# Shaping an antibody Fv against a Campylobacterales hydrogenase

The target, a Campylobacterales hydrogenase or possibly one domain of it: MSEDIKVLEAKVANLLQFFAKDDYSKNKVAPHIAKVSLEMNHLYQDLGFKSRVEMGKYMSEHFPKLSRMKPKETLWKKYLYDLILETAPACAECRDQDTCFACRV

The starting Fv: VH: QVQLVQSGAEVKKPGSSVKVSCKASGGSFSFLSSILSWVRQAPGQGLEWMGGIIPRFGATNYAQKFQGRVTITADESTSTAYMELSSLRSEDTAVYYCARETMRGYLDVWGQGTTVTVSS VL: DIQMTQSPSSVSTSVGDRVTITCRASQDIKKYLAWYQQKPGKAPKLLIYDADNLESGVPSRFSGSGSGTDFTLTISTLQPEDFATYYCQQYYSYPYTFGGGTKVDIK

Here is the predicted structure of the unmutated complex.
Amino acid sequence: MSEDIKVLEAKVANLLQFFAKDDYSKNKVAPHIAKVSLEMNHLYQDLGFKSRVEMGKYMSEHFPKLSRMKPKETLWKKYLYDLILETAPACAECRDQDTCFACRV
Amino acid sequence: QVQLVQSGAEVKKPGSSVKVSCKASGGSFSFLSSILSWVRQAPGQGLEWMGGIIPRFGATNYAQKFQGRVTITADESTSTAYMELSSLRSEDTAVYYCARETMRGYLDVWGQGTTVTVSS
Amino acid sequence: DIQMTQSPSSVSTSVGDRVTITCRASQDIKKYLAWYQQKPGKAPKLLIYDADNLESGVPSRFSGSGSGTDFTLTISTLQPEDFATYYCQQYYSYPYTFGGGTKVDIK
């Protein structure tokens, strides 16, 4: 795993842990989402959810304030990486992050 | 006791910018564990939320009304947040407050306010 | 955005009176509502959070109630130091929004 990937994973984990509702969310859920967020598909798919709505409920359960902060139209992986001021690996080679499909997932 | 101390009053001309500081101090307060909001109040008017920052991540949220004119920043080394409002107009004359936002979202500690007067 | 409609905009009243202030949200905000007190020239002060929880150090004559869209702040026996303007605030979603305020004045 490259140093850059380790840094991204740690930043996403730290963000989620800051907003974790309880110790389970902090120590189990947050690290797992951070690791999966490095993968190339839609975050809800890579986490094994059937829909974005199902993932949204899960995020609200474990990170309620973070969920209330998220703009309705913004997708979760983009939102997490925007908050840590980074670009997701799936989006890393896009020339125009606003139009690149990989940056919108 | 946790305190938020803001910079002093400002008189500005239309078209200029203002930068208000908010220094956190006291007690066991952790600046990096905080969320800070900015709220303004025009003379004789109500309260208006402008935006906020999570200093640990530098992440910001702005009310749409102020998007493009407001910039909120934080300096960990001085435990100070800043709000800069650009392209000032007379309608921007107000008292500007910083406040600590809890994880639930309510504002439990308030700065004393900074009066900004925009006049030609 | 969630609009907060606060009423009345002002009330003239006497020490010892019971004061009731209402706040209505344009959509369900559950219990994500706070009440603030503001005196002239001063910053707002948190009174009540999560609709009905009294902040530490706030006198028990203040109480809050409601959930969903309709909320009430009650001052059971008004004291001289309670003449102020009162604001509700929703924190269910960004942008956070405030009611227009209720000024409680001496009759």
């Amino acid at each position: 795993m490259s140093e850059d990937i380790k840094v991204l994973e740690a930043k996403v984990a730290n963000l989620l842990q800051f907003f974790a509702k309880d110790d389970y969310s902090k120590n189990k859920v947050a690290p797992h989402i951070a690791k999966v967020s490095l993968e190339m598909n839609h975050l809800y798919q890579d986490l094994g959810f059937k829909s974005r709505v199902e993932m949204g409920k899960y995020m609200s359960e474990h990170f309620p304030k973070l969920s209330r902060m998220k703009p309705k139209e913004t997708l979760w992986k983009k939102y997490l990486y925007d908050l840590i001021l980074e670009t997701a690996p799936a989006c890393a080679e896009c020339r125009d992050q606003d139009t690149c499909f990989a940056c919108r997932v | 006791q946790v305190q938020l101390v803001q910079s002093g009053a400002e008189v500005k001309k239309p078209g200029s910018s203002v930068k208000v500081s908010c220094k956190a101090s006291g007690g066991s307060f952790s600046f990096l564990s905080s969320i800070l909001s900015w709220v303004r109040q025009a003379p004789g008017q109500g309260l208006e939320w402008m935006g906020g920052i999570i200093p640990r991540f530098g992440a910001t949220n702005y009310a749409q009304k102020f998007q493009g004119r407001v910039t909120i920043t934080a300096d960990e080394s001085t435990s100070t947040a800043y709000m800069e409002l650009s392209s000032l107009r007379s309608e921007d004359t107000a008292v500007y407050y910083c406040a600590r936002e809890t994880m639930r979202g309510y504002l439990d500690v308030w700065g004393q306010g900074t009066t900004v007067t925009v006049s030609s | 955005d969630i609009q907060m409609t606060q009423s009345p905009s002002s009330v003239s009243t006497s020490v010892g009176d019971r004061v009731t202030i209402t706040c209505r949200a344009s959509q369900d905000i559950k219990k994500y509502l706070a009440w603030y007190q503001q005196k002239p020239g001063k910053a707002p002060k948190l009174l009540i959070y999560d609709a009905d929880n009294l902040e530490s150090g706030v006198p028990s004559r203040f109480s809050g109630s409601g959930s969903g869209t309709d909320f009430t702040l009650t001052i059971s026996t008004l004291q001289p130091e309670d003449f102020a303007t009162y604001y509700c605030q929703q924190y269910y979603s960004y942008p956070y929004t405030f009611g227009g305020g209720t000024k409680v004045d001496i009759k």

Numbering is sequential along each chain. Binder residues carry VH or VL, and all others belong to the target. Nothing was measured in a lab: every structure and outcome was computed.

The site was mostly helical. In the starting model, VH Ile35, Ile54, Arg56, Phe57 and Met103 covered a largely hydrophobic patch formed by Asn14, Leu15, Phe18 and Phe19. Lys65 made a salt bridge with VH Glu101 and a hydrogen bond with VL Tyr96. Arg68 hydrogen-bonded to VL Tyr32 and the backbones of VH Arg104 and VL Tyr91, while Met69 lay against VL Tyr94.

Each mutant was built on the baseline, the best design up to that point, and compared with it.

## 1. CDR-H2, CDR-L1 and CDR-L3

With VH p.Ala59Leu and VL p.Tyr32Leu/p.Ser93Arg/p.Tyr94Leu in place, predicted binding fell. No reliable complex emerged. Leucine could not reproduce the hydrogen bond from VL Tyr32 to Arg68, and VL Arg93 added positive charge near that same arginine. Either may have hurt, as may the changes beside Leu83 and Met69.

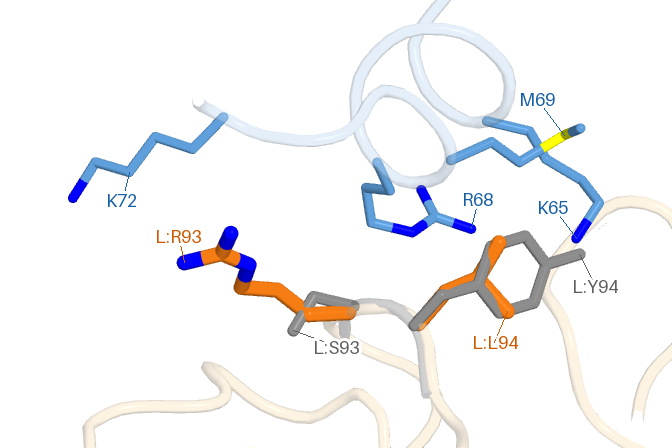
VL p.Ser93Arg/p.Tyr94Leu overlaid on the earlier pose near Arg68 and Met69, with old side chains gray, new ones orange and target residues blue. The close-ups each come from a single predicted structure, whose polar contacts are dashed; the description keeps to bonds found in a majority of the models.

## 2. CDR-H3

According to the model, VH p.Arg104Ser appeared to boost binding, and it became the baseline. The hydrogen bond to Arg68 survived because it used the binder's backbone. Serine plausibly helped by removing bulk and positive charge beside a positive target residue.

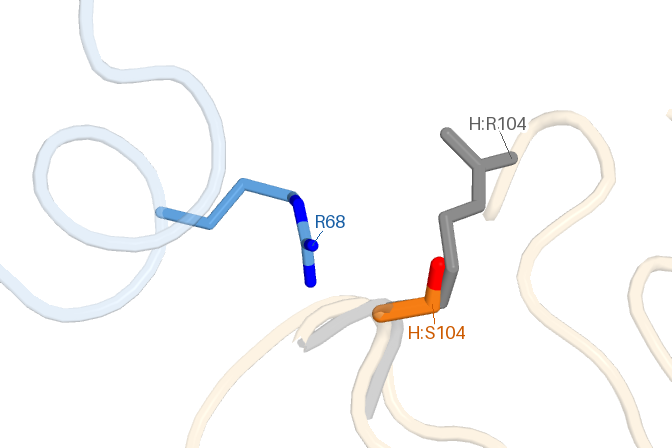
VH p.Arg104Ser beside Arg68.

## 3. CDR-H3 and CDR-L3

When VH p.Ser104Leu and VL p.Tyr94Leu/p.Tyr96Glu were made, predicted binding went down sharply. The original residues had engaged Arg68, Met69 and Lys65, respectively. Glutamate might seem a natural partner for Lys65, but it is shorter than tyrosine and costly to bury unpaired. Without a trustworthy pose, the cause remained open.

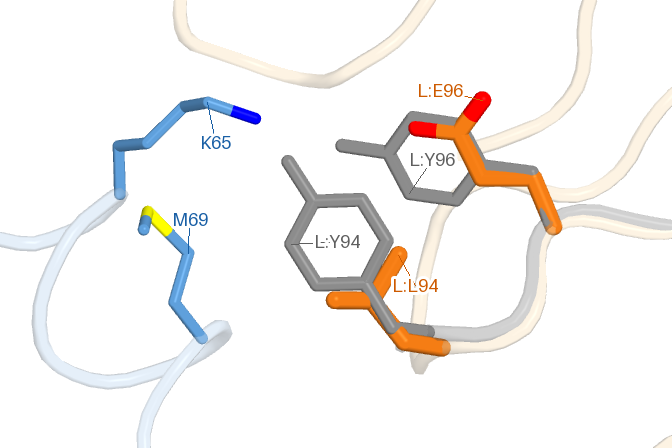
VL p.Tyr94Leu/p.Tyr96Glu overlaid on the earlier pose near Lys65 and Met69.

## 4. CDR-H3 and CDR-L3

In terms of predicted binding, VH p.Thr102Ser and VL p.Tyr92His/p.Tyr94Pro made the binder superior to the baseline, and all were carried forward. VL Pro94 still packed against Met69, and its ring may have stiffened the loop. VH Ser102 and VL His92, like their predecessors, only grazed Lys65 and Arg68. Lys65 gained packing from VH Ile35 but lost its hydrogen bond to VL Tyr96. No single substitution could take the credit.

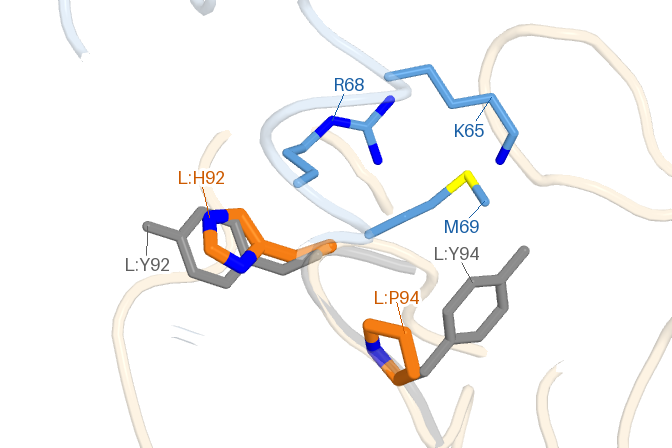
VL p.Tyr92His/p.Tyr94Pro with Lys65, Arg68 and Met69.

## 5. CDR-H2, CDR-H3, CDR-L1 and CDR-L3

With VH p.Gly58Ser/p.Ser102Thr and VL p.Tyr32Asp/p.Pro94Leu in place, modelled binding fell. VL Asp32 gave up the tyrosine's packing on Arg68 and formed no salt bridge, so opposite charge alone seemed insufficient. VL Leu94 only brushed Arg68 and Met69, and VH positions 58 and 102 lost their faint contacts. CDR-H2 gained contacts with Phe19 and Met69 but surrendered packing on Asn14 and Leu83.

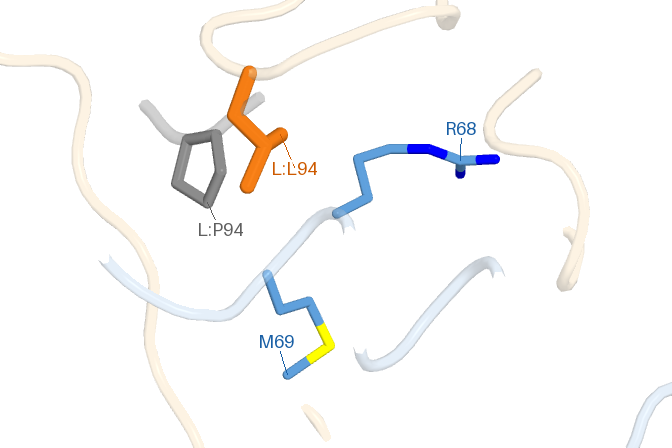
VL p.Pro94Leu near Arg68 and Met69.

## 6. CDR-H1, CDR-H3 and CDR-L3

In the prediction, VH p.Ser33Asp/p.Ser102Thr/p.Met103Leu and VL p.Pro94Gln appeared to compromise binding. VH Leu103, shorter and more branched than methionine, held Phe19 and Lys65 but no longer packed on Phe18. Polar VL Gln94 loosened the contact with Met69, while VH positions 33 and 102 stayed peripheral. The lost packing probably outweighed the hydrogen bonds regained by VL Tyr32 and Tyr96.

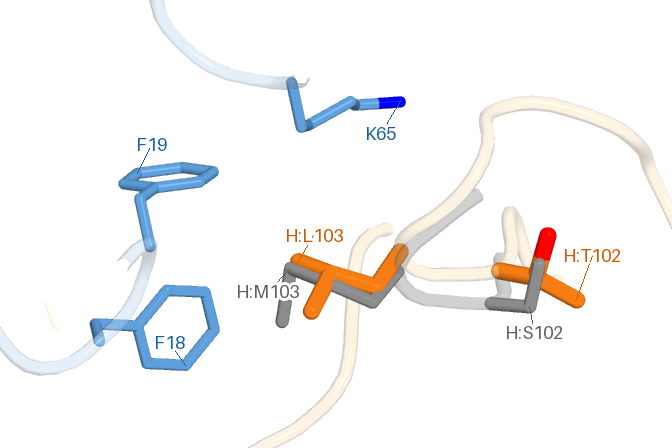
VH p.Ser102Thr/p.Met103Leu with Phe18, Phe19 and Lys65.

## 7. CDR-H1, CDR-H2 and CDR-L1

Making VH p.Ser33Ala/p.Ile35Leu/p.Ile54Glu and VL p.Tyr32Trp sent predicted binding far down. The model could not settle on a complex. Both VH isoleucines had packed on Phe18 and Phe19, and a carboxylate suits such a greasy surface poorly. VH Glu54 was therefore a likely culprit, although the larger ring beside Arg68 could also have interfered.

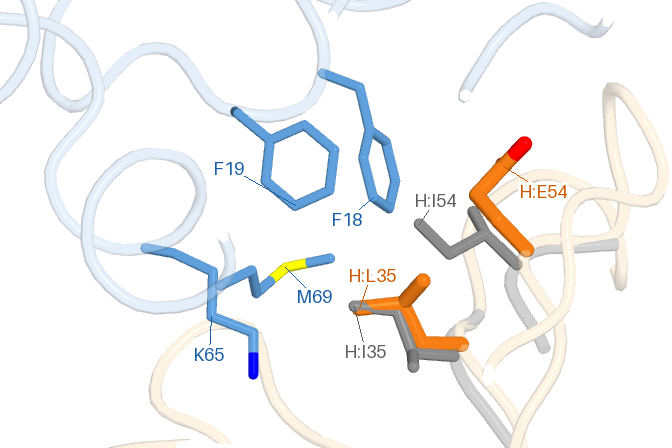
VH p.Ile35Leu/p.Ile54Glu with Phe18, Phe19, Lys65 and Met69.

## 8. CDR-H3

For binding the target, VH p.Glu101Gln/p.Met103Thr presumably made the binder far inferior to the baseline, and the predicted pose became unreliable. Glutamine lacks the charge behind the salt bridge to Lys65. Threonine is probably too short to span Phe18, Phe19 and Lys65 as methionine had. The two costs could not be separated.

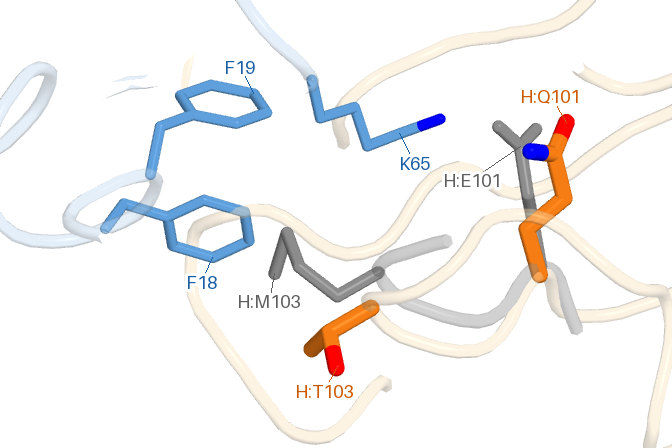
VH p.Glu101Gln/p.Met103Thr overlaid on the earlier pose near Phe18, Phe19 and Lys65.

## 9. CDR-H1 and CDR-H3

With VH p.Ser33Phe/p.Ser102Tyr in place, predicted binding fell steeply, leaving no dependable pose. The serines had made only glancing contact with Phe18 and Lys65, respectively. Light contact need not mean spare room, and the aromatic rings may have crowded the interface or distorted their loops.

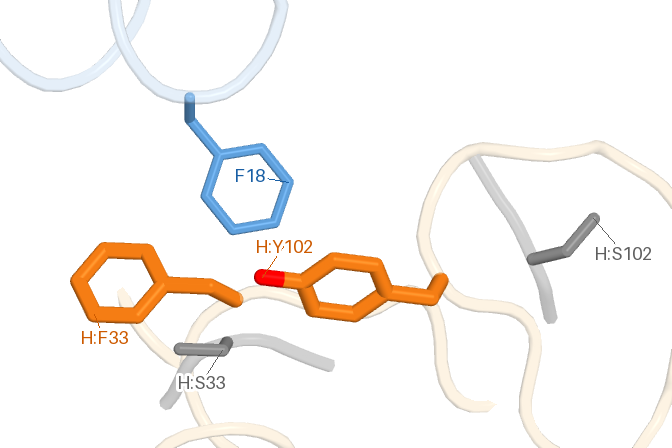
VH p.Ser33Phe/p.Ser102Tyr overlaid on the earlier pose near Phe18.

## 10. CDR-H2 and CDR-L3

By the model's account, VH p.Ala59Gly and VL p.Ser93Thr appeared to boost binding, and both entered the baseline. VH Ala59 had packed on Leu83, whereas glycine formed a backbone-to-backbone hydrogen bond with it. VH Phe57 also gained packing on Ile84, suggesting that losing the methyl group let the loop settle closer. VL position 93 still only skimmed Arg68, though its contribution was not isolated.

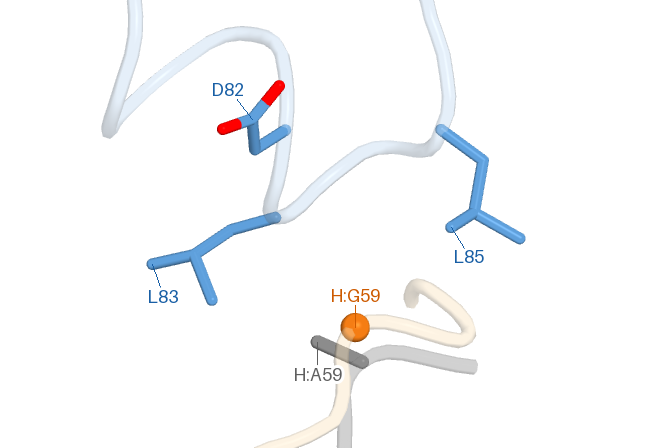
VH p.Ala59Gly beside Asp82, Leu83 and Leu85.

## 11. CDR-H1, CDR-H2, CDR-H3 and CDR-L3

When VH p.Leu32Ser/p.Gly59Ala/p.Ser102Thr and VL p.Pro94Tyr were made, expected binding went down heavily. No convincing complex remained. The reversions removed the glycine bonded to Leu83 and the proline against Met69, while VH Leu32 had only grazed Phe18. Since the restored residues had all supported a pose in the starting design, the old contacts did not fully explain so large a loss.

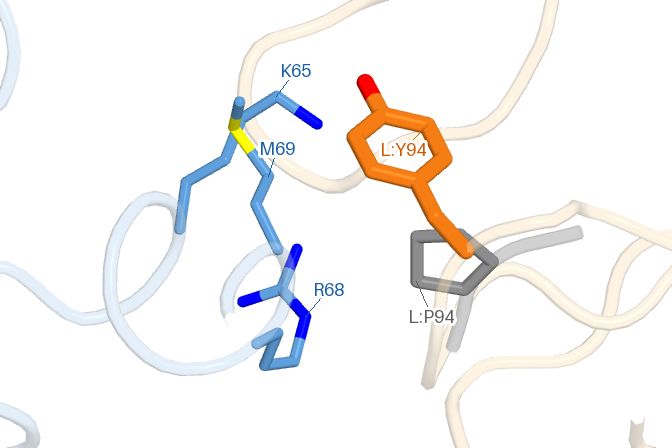
VL p.Pro94Tyr with Lys65, Arg68 and Met69.

## 12. CDR-H2

In predicted binding, VH p.Asn61Glu left the binder on par with the baseline, and it was not kept. Asparagine had brushed Met69, and the longer glutamate also reached Pro71 and Tyr79. These contacts were all faint, and the new charge gained no salt bridge, which may explain the indifference.

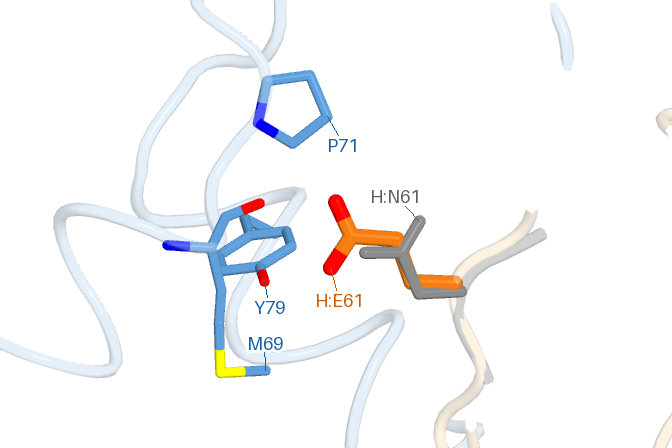
VH p.Asn61Glu near Met69, Pro71 and Tyr79.

## 13. CDR-H2 and CDR-L3

With VH p.Ile54Thr/p.Gly59His and VL p.Tyr96Phe in place, computed binding fell sharply, and the pose could not be trusted. Threonine offered Phe18 and Phe19 less hydrophobic surface, while histidine added a ring where glycine had approached the Leu83 backbone. Both were plausible causes. VL Tyr96, which lost its hydroxyl, had been only lightly touching Lys65 and Met69.

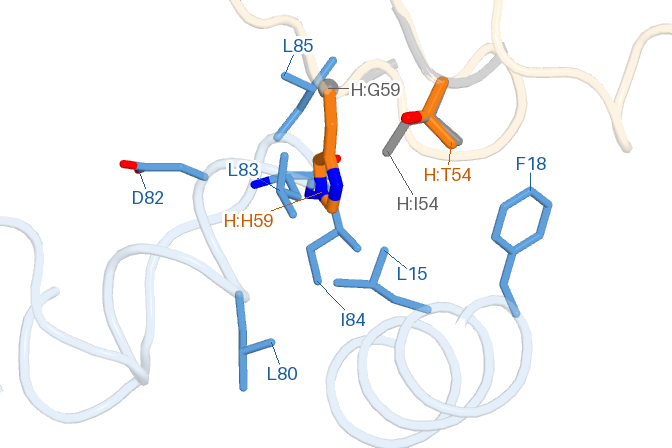
VH p.Ile54Thr/p.Gly59His overlaid on the earlier pose near Leu15, Phe18, Leu83 and Ile84.

## 14. CDR-H1, CDR-H3, CDR-L1 and CDR-L3

In the model, VH p.Ser33Asp/p.Ser102Thr and VL p.Lys30Asp/p.His92Tyr appeared to boost binding, and the set became the baseline. The restored VL Tyr92 packed on Arg68, which histidine had only grazed, and VH Met103 regained packing on Lys65. VH positions 33 and 102 stayed marginal, and VL position 30 had no stable contact before or after. The added negative charge may have complemented this basic site from a distance, but the effects could not be disentangled.

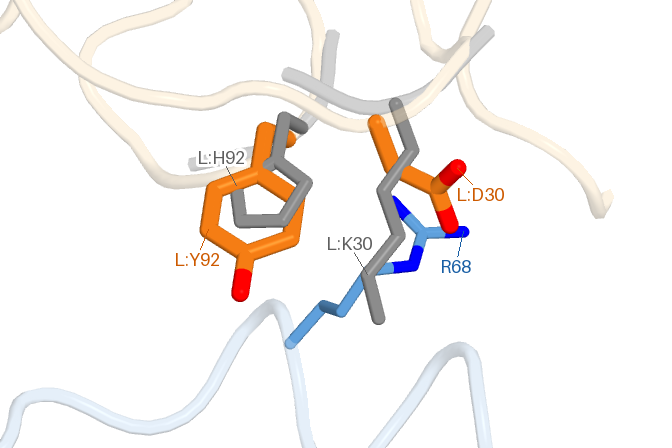
VL p.Lys30Asp/p.His92Tyr with Arg68.

## 15. CDR-H3

Making VH p.Ser104Trp sent predicted binding down. The backbone hydrogen bond to Arg68 disappeared, leaving weak contact with Lys65 and Arg68, and VH Met103 lost its packing on Lys65. The bulky indole presumably displaced the loop, consistent with serine also having outperformed arginine here.

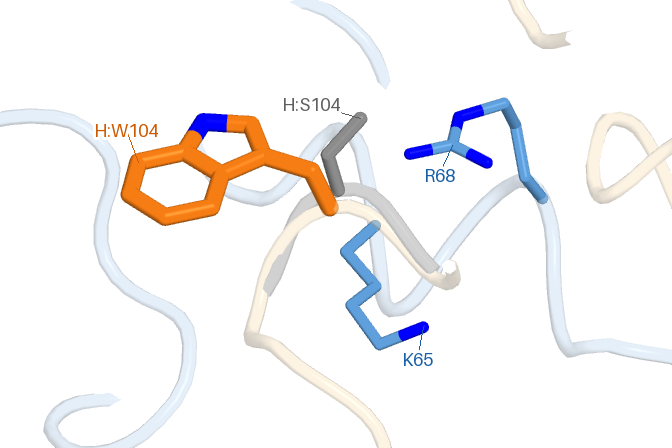
VH p.Ser104Trp near Lys65 and Arg68.

## 16. CDR-H2, CDR-H3 and CDR-L1

In terms of predicted binding, VH p.Gly58Leu/p.Thr102Asn and VL p.Tyr32Lys made the binder far inferior to the baseline. No credible pose was found. Lysine replaced a ring packed against Arg68 with a like charge, and leucine added bulk near Leu83 and Leu85. Either could have disrupted the fit, whereas VH Thr102 had made little contact with Lys65.

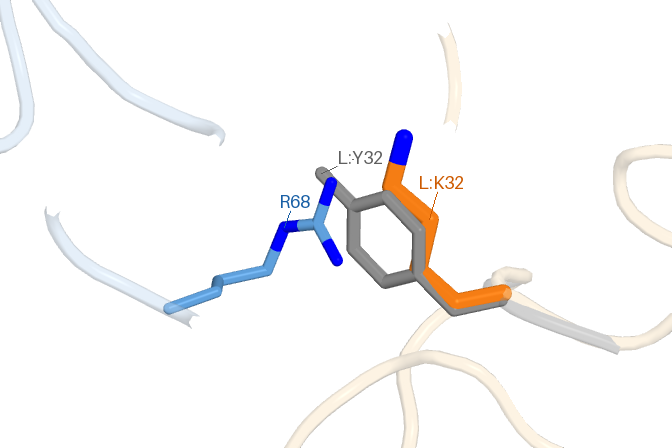
VL p.Tyr32Lys overlaid on the earlier pose beside Arg68.

## 17. CDR-H1 and CDR-L3

With VH p.Leu32Tyr/p.Ser34Lys and VL p.Tyr92Phe/p.Pro94Leu in place, modelled binding fell steeply and the binder shifted on the target. VL Leu94 still packed on Met69, but Arg68 lost both firm packing from VL position 92 and its hydrogen bond to the VL Tyr91 backbone. VH Tyr32 still grazed Phe18, while VH Lys34 lost touch with it. The weakened hold on Arg68 probably mattered, whichever substitution caused it.

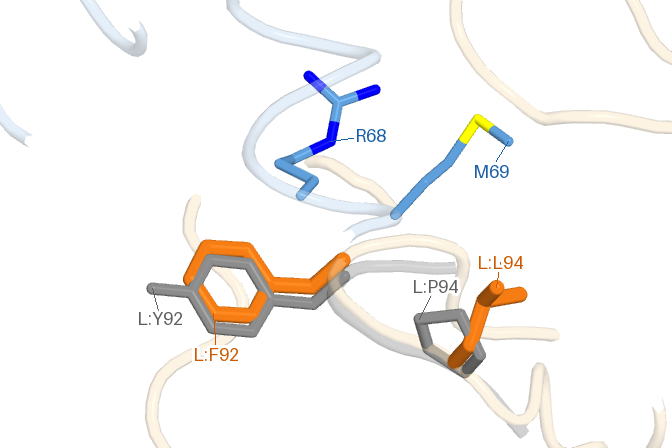
VL p.Tyr92Phe/p.Pro94Leu with Arg68 and Met69.

## 18. CDR-H1

According to the prediction, VH p.Leu32Asn/p.Ile35Met appeared to be neutral, so the baseline stood. VH Met35 preserved packing on Phe18 and Phe19 and extended to Lys65, while VH position 32 stayed at the edge of Phe18. Hydrogen bonds appeared from the VL Tyr92 backbone to Arg68 and from VL Tyr96 to Lys65. The contacts did not explain why these additions brought no gain.

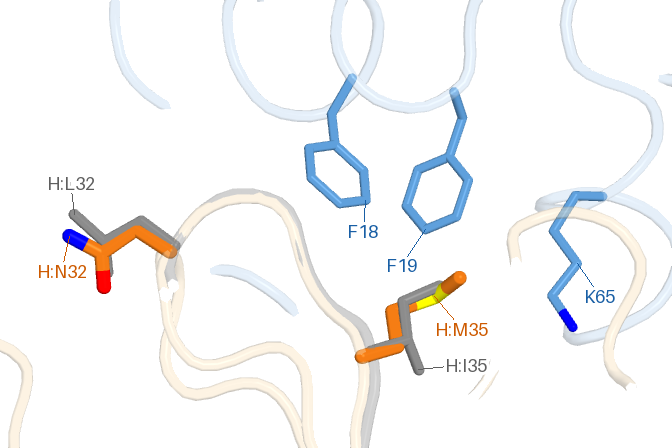
VH p.Leu32Asn/p.Ile35Met with Phe18, Phe19 and Lys65.

## The final design

Mutant 14 was the best overall, with a confidently modelled interface and far better predicted binding than the start. It carried VH p.Ser33Asp/p.Ala59Gly/p.Arg104Ser and VL p.Lys30Asp/p.Ser93Thr/p.Tyr94Pro.

Its sequence: VH: QVQLVQSGAEVKKPGSSVKVSCKASGGSFSFLDSILSWVRQAPGQGLEWMGGIIPRFGGTNYAQKFQGRVTITADESTSTAYMELSSLRSEDTAVYYCARETMSGYLDVWGQGTTVTVSS VL: DIQMTQSPSSVSTSVGDRVTITCRASQDIDKYLAWYQQKPGKAPKLLIYDADNLESGVPSRFSGSGSGTDFTLTISTLQPEDFATYYCQQYYTPPYTFGGGTKVDIK

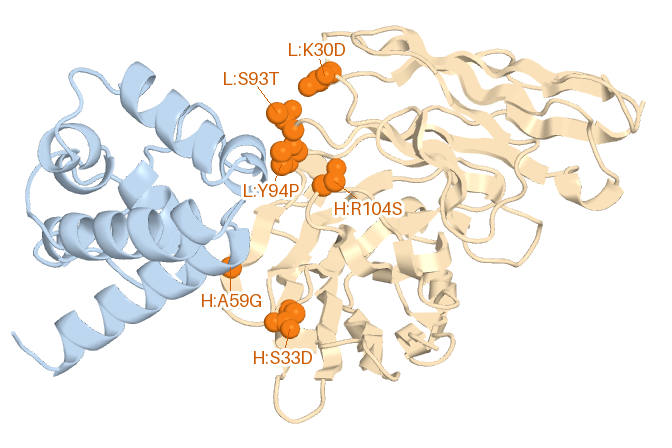
The final complex, with the target pale blue, the binder pale orange and side chains that differ from the start as orange spheres.

## What the target wants from a binder

The predictions favored hydrophobic cover for Phe18 and Phe19, supplied by VH Ile54, VH Met103 and isoleucine or methionine at VH position 35. VH Phe57 extended that cover across Asn14, Leu15 and Ile84. They also favored acidic VH Glu101 against Lys65, VL Pro94 against Met69, and VL Tyr32 and Tyr92 packed around Arg68.

Small residues were preferred where the backbone made the bond: VH Gly59 at Leu83 and VH Ser104 at Arg68, which also bonded to the VL Tyr91 backbone.

The predictions argued against bulk at those two VH positions, polar replacements over the phenylalanines, loss of the salt bridge and positive charge near Arg68. Only the preference at VH position 104 was established by single substitutions, so the rest remained inferences from contacts and grouped changes.